# Designing a minibinder against a fungal PWI domain-containing protein

The target is a PWI domain-containing protein from Pezizomycotina, possibly just one domain of it.

Target sequence: MPDVDVCHPLSPANPPPLPQNPYAPNGAPASTLTLHYLQQKVLRSIKGPPEYAKKVDMQKVNLEVMKQWISTRIVEILGTEDDVVIDYAFSLLEQRMPDPKYIQYQLTGFLEKDTPAFCKQLWSLLLSAQDSKTGVPQELLEAKKEELRLEKVRRHSHPTKPYNL

The site is mostly helical. It spans target residues Leu35 to Val42, an acid-rich stretch from Glu81 to Tyr88, and Tyr105 to Glu112.

The binder has 85 residues and begins without a well-defined pose on the target.

Starting sequence: DEEEDEEDEEFEDEIIVYLLNAINMAIVIIRILRAIRKAEKGGGGEEGKRELRRYRKKLRRLMPYFDKRLAKLEEMIGEAEKRRE

Here is the predicted structure of the unmutated complex.
Amino acid sequence: MPDVDVCHPLSPANPPPLPQNPYAPNGAPASTLTLHYLQQKVLRSIKGPPEYAKKVDMQKVNLEVMKQWISTRIVEILGTEDDVVIDYAFSLLEQRMPDPKYIQYQLTGFLEKDTPAFCKQLWSLLLSAQDSKTGVPQELLEAKKEELRLEKVRRHSHPTKPYNL
Amino acid sequence: DEEEDEEDEEFEDEIIVYLLNAINMAIVIIRILRAIRKAEKGGGGEEGKRELRRYRKKLRRLMPYFDKRLAKLEEMIGEAEKRRE
């Protein structure tokens, strides 16, 4: 049996081949065609913000930086570090051209009412990252610069003994 | 009558969305269970032991989400039955 990579549950990066013709001659059983049809109906019903119209090429994105943001944001939403939800979100981005409506659809069972806002922010950051030379969203780069500035102020104000020694 | 038919169709579509999300969660659970079986059969050194602990933790954490989704689906089905009265 293939190694179950929890990074690939029903993701577009590794979906079973979906029949584009409901009369597939050697295709999936009728029940599988019904699930595909219903899923497509759901995906079309997702309106999504205007950002979803723009595509993201994940090869241009620093995924490790995005994973850090995703982890932090999901912990803020759920109030706890739930690595199942976090890893599931990671798996939805492990493809070259992810579909933002599919991501939103898949995360709804975990983030519930917070899903649209999370996915809108996620997609905006991905778009920013792919336009960046480093693959890092400008918003996150600025937040890191501010964090380093505050750490420098803290060390100057209250010099500590070597606390990591 | 036609307005009521449109509202019923929209409510049934919402139930379908929740059902599909529950099915997706069940598939994730099944994939985790298969990964646990593979890790147990593989024997494996320290890396295999870490993966087994990780998968078992993921399974325990995922089950409450699955239960919550099923409970919400049952609630929605009960509401649909009241609408037919």

All structures and binding changes here come from computation, not from laboratory measurement. Each variant is built from and compared with the parent sequence, the best design up to that point.

## Lys49 to Met

Binder Lys49, in helix 2, has no known target partner. What does mutating it to Met do?

The modelled interaction is about the same, and the parent sequence stays. The pose remains undefined, so contacts offer no explanation.

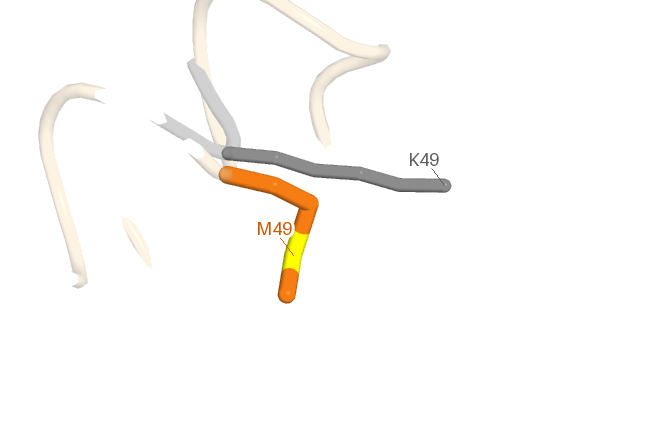
Lys49 to Met, with no target residue nearby; close-ups show old side chains in gray, new ones in orange and target residues in blue. These views use one predicted model apiece and draw its polar contacts as dashes; the text goes by what most predictions agree on, which may be fewer bonds.

## Ile16 to Glu and Met25 to Ile

Neither of these helix 1 residues has assignable contacts. How does the binder respond to both mutations together?

The modelled interaction gets stronger, and this variant becomes the parent sequence. In the pose that emerges, Glu16 forms a salt bridge with target Lys41, and Ile25 rests against target Gly109 and Phe110. A charge pair and a hydrophobic contact may together position the helix, though their contributions cannot be separated.

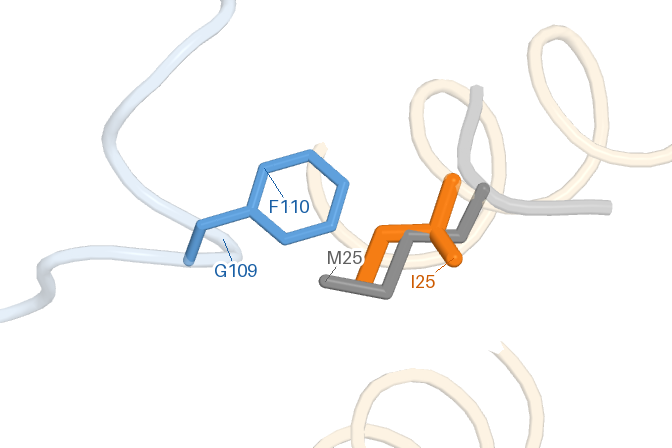
Met25 to Ile, beside target Gly109 and Phe110.

## Arg31 to Tyr

Binder Arg31, in helix 1, only grazes target Tyr88. What happens with an aromatic ring here?

The mutation is predicted to destabilize the complex greatly and is dropped. The pose becomes uncertain, a cost that the faint original contact does not explain.

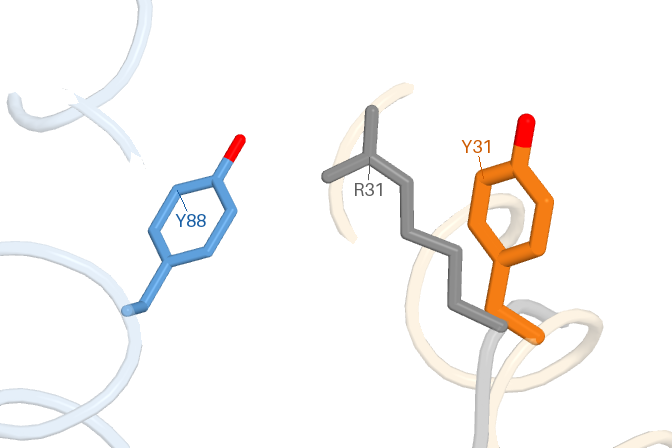
Arg31 to Tyr, overlaid on the parent pose near target Tyr88.

## Lys68 to Arg

Binder Lys68, in helix 2, lies against target Glu112 and forms a salt bridge with it. How does Arg compare?

Predicted stability is essentially unchanged, so Lys stays. Arg makes the same salt bridge, suggesting that either positive side chain serves.

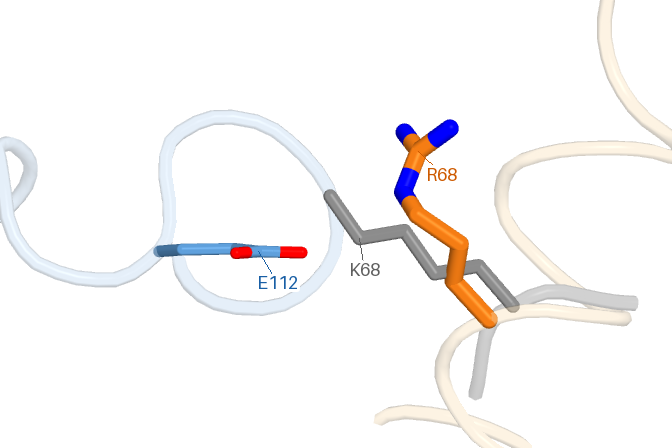
Lys68 to Arg, beside target Glu112.

## Ile27 to Val and Arg61 to Glu

Binder Ile27, in helix 1, has no consistent target contact, while Arg61, in helix 2, touches target Val84. What follows from shortening one and reversing the other's charge?

The modelled interaction gets much weaker, and both mutations are discarded. No reliable pose remains. Glu61 could be repelled by target Glu81, Asp82 and Asp83, but Val27 may also contribute.

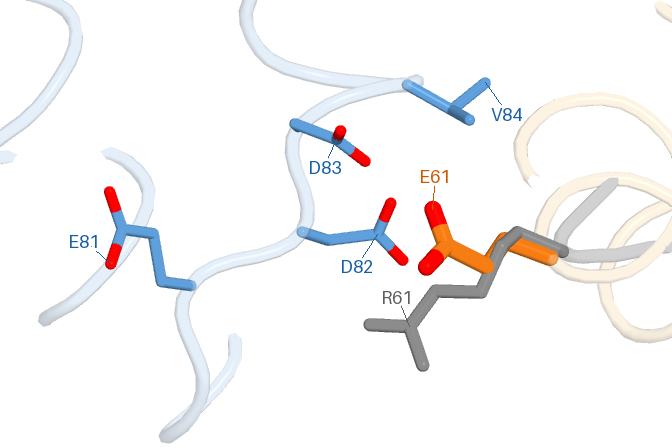
Arg61 to Glu, overlaid on the parent pose near target Glu81, Asp82, Asp83 and Val84.

## Leu20 to Ala

Binder Leu20, in helix 1, nestles among target Leu38, Val42 and Tyr105. What does trimming it to Ala do?

The modelled interaction holds roughly level, and Leu stays. Ala only brushes Val42 and Tyr105, while binder Asp13 and Glu16 gain contact with target Lys41, perhaps offsetting the loss.

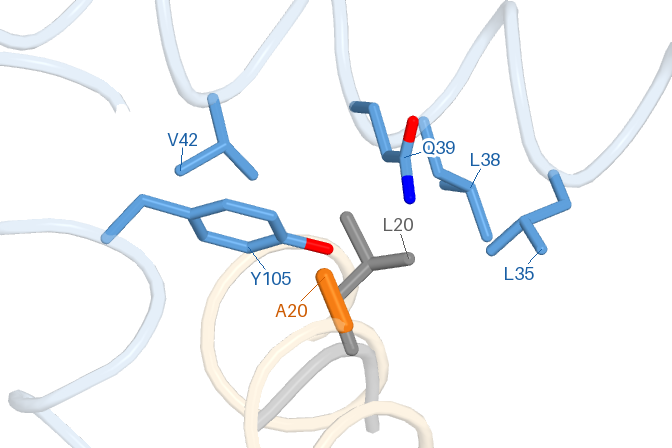
Leu20 to Ala, among target Leu38, Val42 and Tyr105.

## Asp13 to Tyr and Asn21 to Ser

In binder helix 1, Asp13 forms a salt bridge with target Lys41, and Asn21 lies against target Thr108 and Gly109. How does this double mutation fare?

It is predicted to destabilize the complex and is not kept. The pose is unresolved. Tyr lacks the charge for the salt bridge and Ser has less reach than Asn, so either could be responsible.

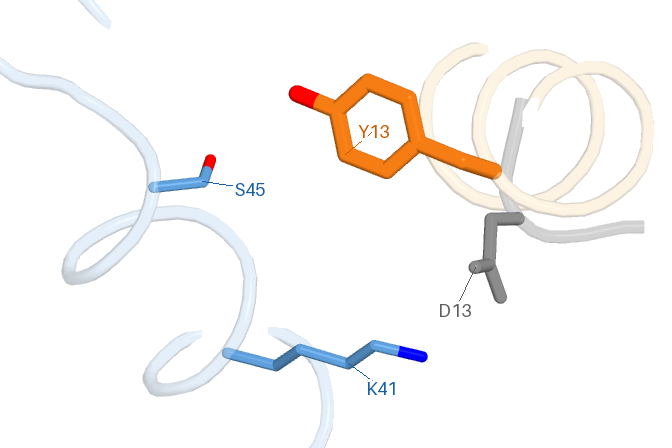
Asp13 to Tyr, overlaid on the parent pose near target Lys41 and Ser45.

## Arg61 to Met

Binder Arg61 touches target Val84. What happens when Met, also long but uncharged, replaces it?

The modelled interaction gets weaker, so Arg remains. The variant has no dependable pose. Since Met could supply a hydrophobic contact, the loss suggests that positive charge matters beside the target's acidic residues.

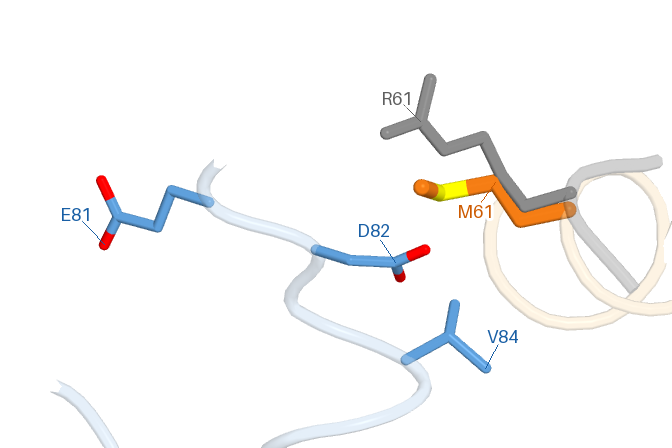
Arg61 to Met, near target Glu81, Asp82 and Val84.

## Tyr65 to Phe

Binder Tyr65, in helix 2, hydrogen-bonds to target Asp82 and contacts Val85 and Phe110. What is the effect of removing its hydroxyl?

The mutation is predicted to destabilize the complex and is set aside. The pose becomes unclear. With the ring preserved, the missing hydrogen bond is the likely cause.

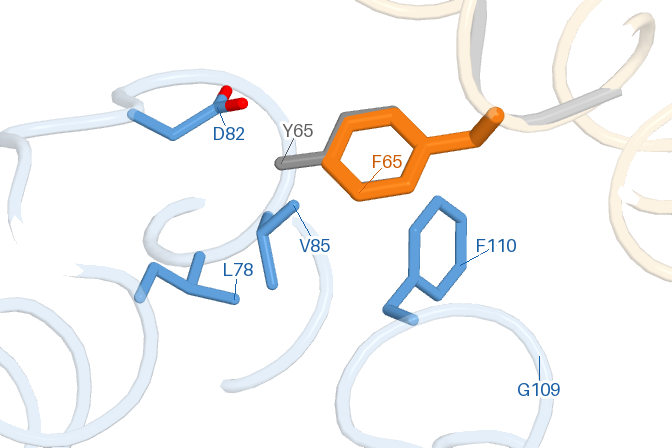
Tyr65 to Phe, overlaid on the parent pose near target Asp82, Val85 and Phe110.

## Arg61 to Phe

How does Phe do in place of binder Arg61, against target Val84?

The modelled interaction gets far weaker, and the parent sequence stands. No clear pose survives. Like Met, Phe removes the positive charge, and its rigid ring may also fit poorly by the acidic loop.

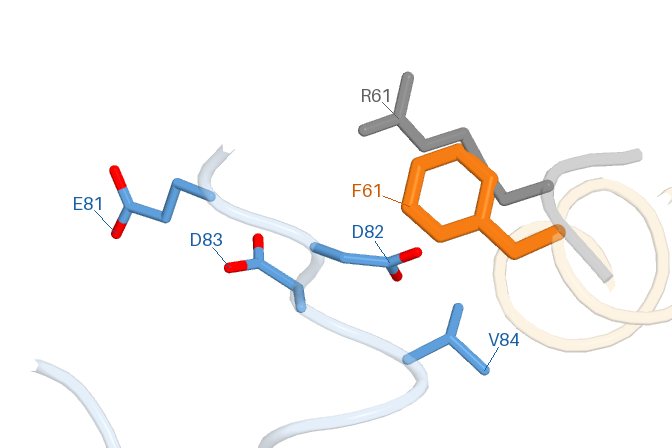
Arg61 to Phe, near target Glu81, Asp82, Asp83 and Val84.

## Ile27 to Pro

Binder Ile27 makes no lasting contact with the target. What does Pro do here?

This mutation is predicted to destabilize the complex and is not adopted. The binder's placement becomes doubtful. Proline cannot donate a backbone hydrogen bond, so it probably distorts helix 1, which carries much of the interface.

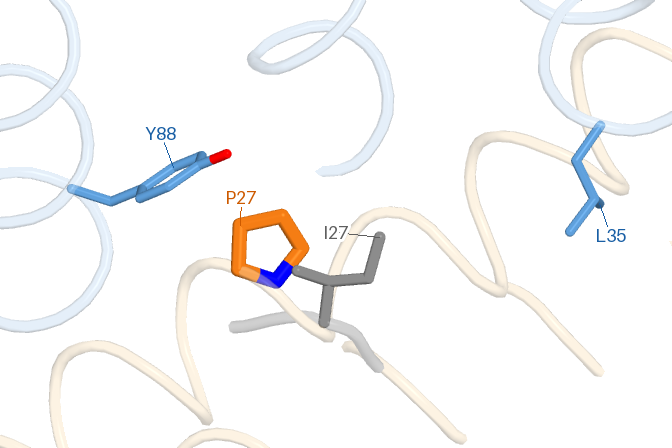
Ile27 to Pro, near target Leu35 and Tyr88.

## Leu20 to Val

Binder Leu20 meets target Leu38, Val42 and Tyr105. How does the shorter, branched Val compare?

The modelled interaction changes little, and Leu is retained. Val keeps all three partners and adds target Gln39. Elsewhere, binder Arg61 gains a salt bridge with target Asp83, and Glu16 and Arg69 gain contact with target Lys41 and Glu112, respectively. Position 20 seems tolerant of size, and extra contacts need not mean a better design.

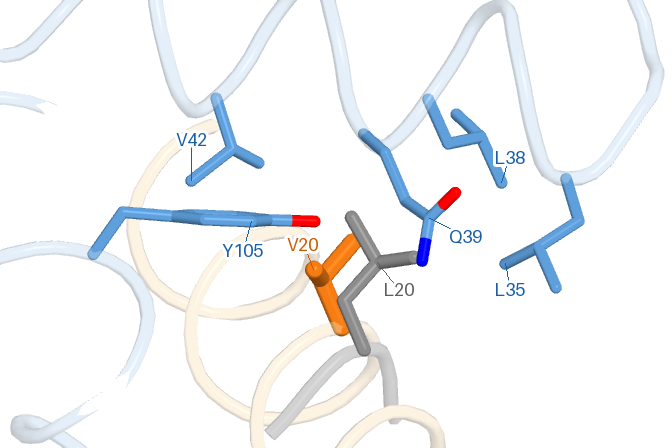
Leu20 to Val, among target Leu38, Gln39, Val42 and Tyr105.

## Val28 to Asp

Binder Val28, in helix 1, leans on target Tyr88. What comes of making it acidic?

The modelled interaction gets weaker, so Val stays. The pose is no longer well defined. A carboxylate likely suits the aromatic ring less than Val's methyl groups do.

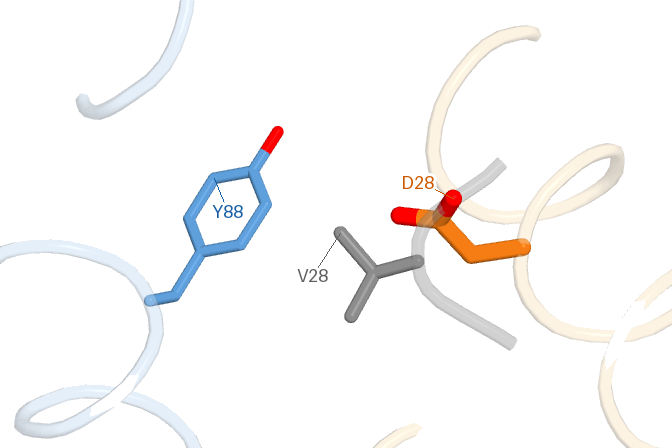
Val28 to Asp, beside target Tyr88.

## Asn24 to Thr and Lys68 to Tyr

Binder Asn24, in helix 1, hydrogen-bonds to target Tyr105 and touches Gln106, while Lys68 pairs with target Glu112. What happens when both change?

The pair is predicted to destabilize the complex severely and is dropped. No trustworthy pose results. Thr may not reproduce the hydrogen bond and Tyr cannot form the salt bridge, but neither mutation is tested alone.

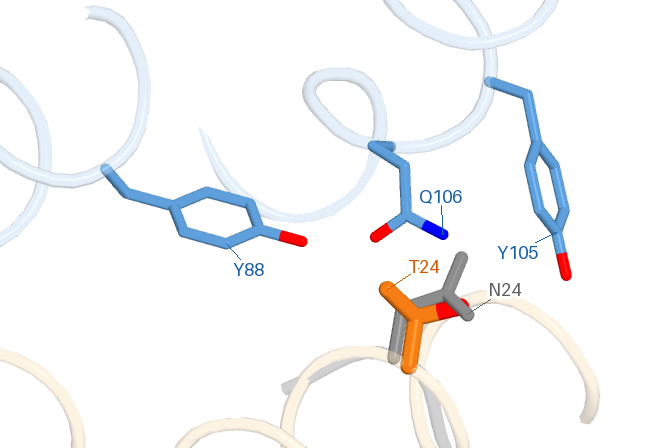
Asn24 to Thr, overlaid on the parent pose near target Tyr88, Tyr105 and Gln106.

## Arg69 to Asn

Binder Arg69, in helix 2, forms a salt bridge with target Glu112. What does the shorter, neutral Asn do?

The modelled interaction gets much stronger, making this the new parent sequence. Asn69 hydrogen-bonds to the backbone of target Gly109. Binder Glu16 gains contact with target Lys41, while Asn24 and Lys58 lose close contact with target Tyr105 and Val84, respectively. A short link to the backbone may fix the helix more precisely than a flexible salt bridge, especially as Lys68 already serves Glu112.

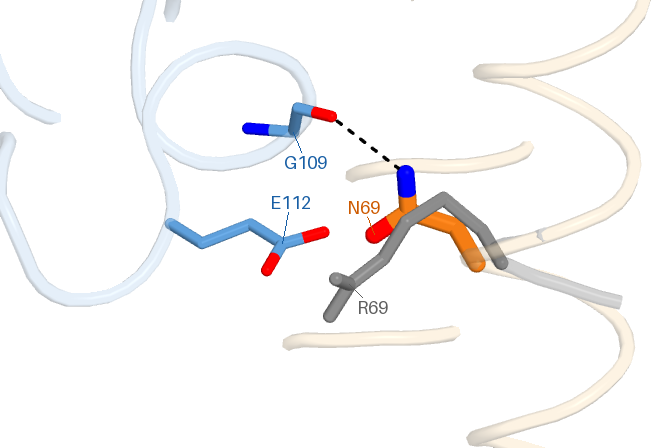
Arg69 to Asn, near target Gly109 and Glu112.

## Glu16 to Ile and Leu20 to Phe

Binder Glu16 touches target Leu38 and forms a salt bridge with Lys41, while Leu20 meets target Leu38, Val42 and Tyr105. How does a more hydrophobic pair fare?

Predicted stability is about level, so neither mutation is kept. Ile16 contacts target Leu38 and Val42, and Phe20 reaches Leu35, Leu38, Gln39 and Tyr105. Binder Asn24 regains target Tyr105, while Ile23 loses target Leu35. Hydrophobic contact may compensate for the missing salt bridge.

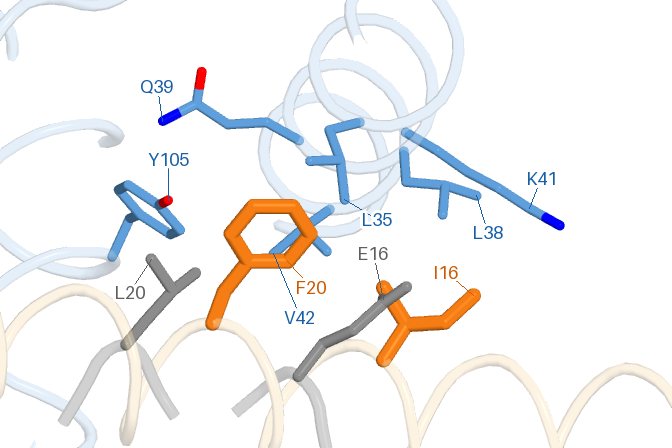
Glu16 to Ile and Leu20 to Phe, near target Leu35, Leu38, Lys41, Val42 and Tyr105.

## Glu16 to Ala and Arg61 to Asn

Binder Glu16 engages target Leu38 and Lys41, while Arg61 now only skims target Glu81, Asp82 and Val84. What follows when both become small and neutral?

The modelled interaction gets much weaker, and the parent sequence is unchanged. Ala16 scarcely reaches target Leu38 and Val42, though Asn61 and binder Lys58 gain contact with target Val84. Ala offers neither charge nor bulk, and Asn removes a positive charge near acidic residues, so either or both may be to blame.

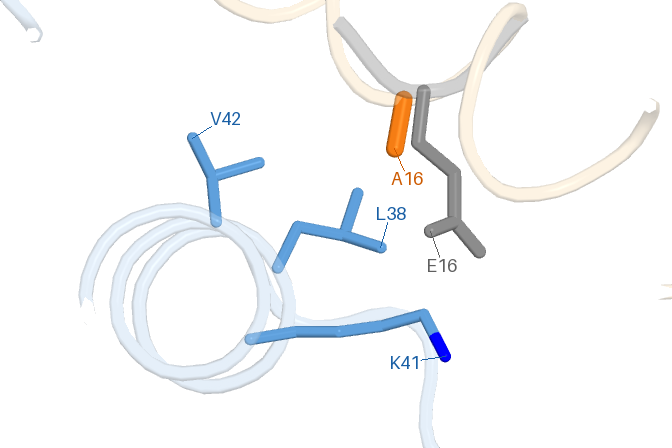
Glu16 to Ala, near target Leu38, Lys41 and Val42.

## Leu62 to Ala

Binder Leu62, in helix 2, sits against target Val84 and Phe110. What does shrinking it to Ala do?

The mutation is predicted to stabilize the complex and is carried forward. Ala keeps the Val84 contact and gives up Phe110, while binder Lys58 gains contact with target Asp83 and Val84. Less bulk may let helix 2 settle closer.

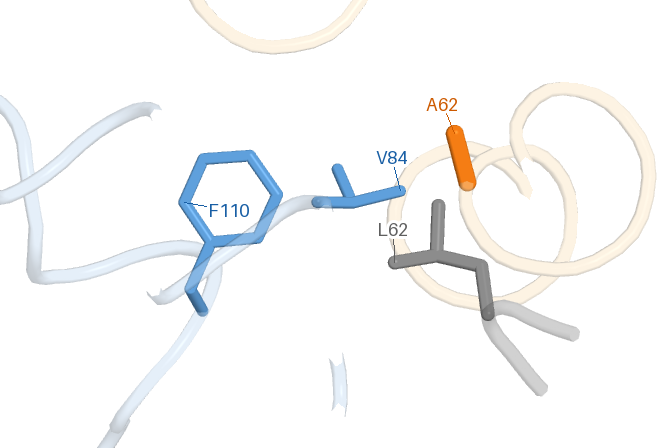
Leu62 to Ala, beside target Val84 and Phe110.

## What this target wants from a binder

The best design carries Ile16 to Glu, Met25 to Ile, Arg69 to Asn and Leu62 to Ala. Its modelled interaction is much stronger than the starting design's, and its interface is predicted with confidence.

Final sequence: DEEEDEEDEEFEDEIEVYLLNAINIAIVIIRILRAIRKAEKGGGGEEGKRELRRYRKKLRRAMPYFDKNLAKLEEMIGEAEKRRE

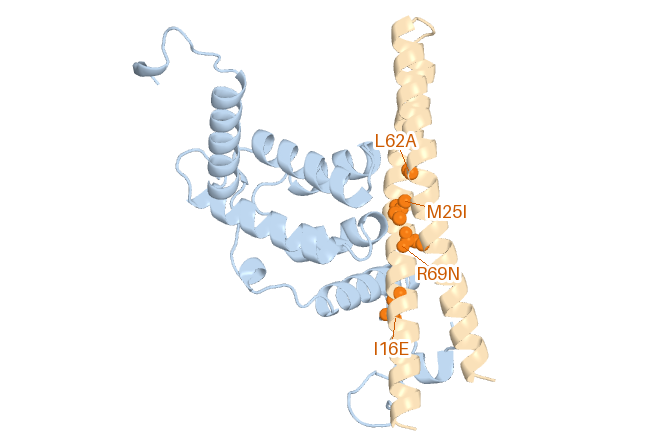
The final complex, with the target pale blue, the binder pale orange and the mutated side chains as orange spheres.

On binder helix 1, the predictions favor acidic residues at 13 and 16 facing target Lys41, although Ile16 is tolerated alongside Phe20. Hydrophobic Val17, Leu20, Ile25 and Val28 cover target Leu38, Val42, Tyr105, Phe110 and Tyr88, with latitude in size at 20. Asn21 and Asn24 lie along target Tyr105 to Gly109, though their individual importance is untested.

On helix 2, they favor positive charges: Lys58 for target Asp87, Arg61 for Asp83, and Lys or Arg at 68 for Glu112. They also favor a small residue at 62 against target Val84, Tyr65 hydrogen-bonded to target Asp82, and Asn69 bonded to the target's Gly109 backbone.

The predictions argue against Pro at 27, Asp at 28, Tyr at 31, and losing the charge at 61 or the hydroxyl at 65.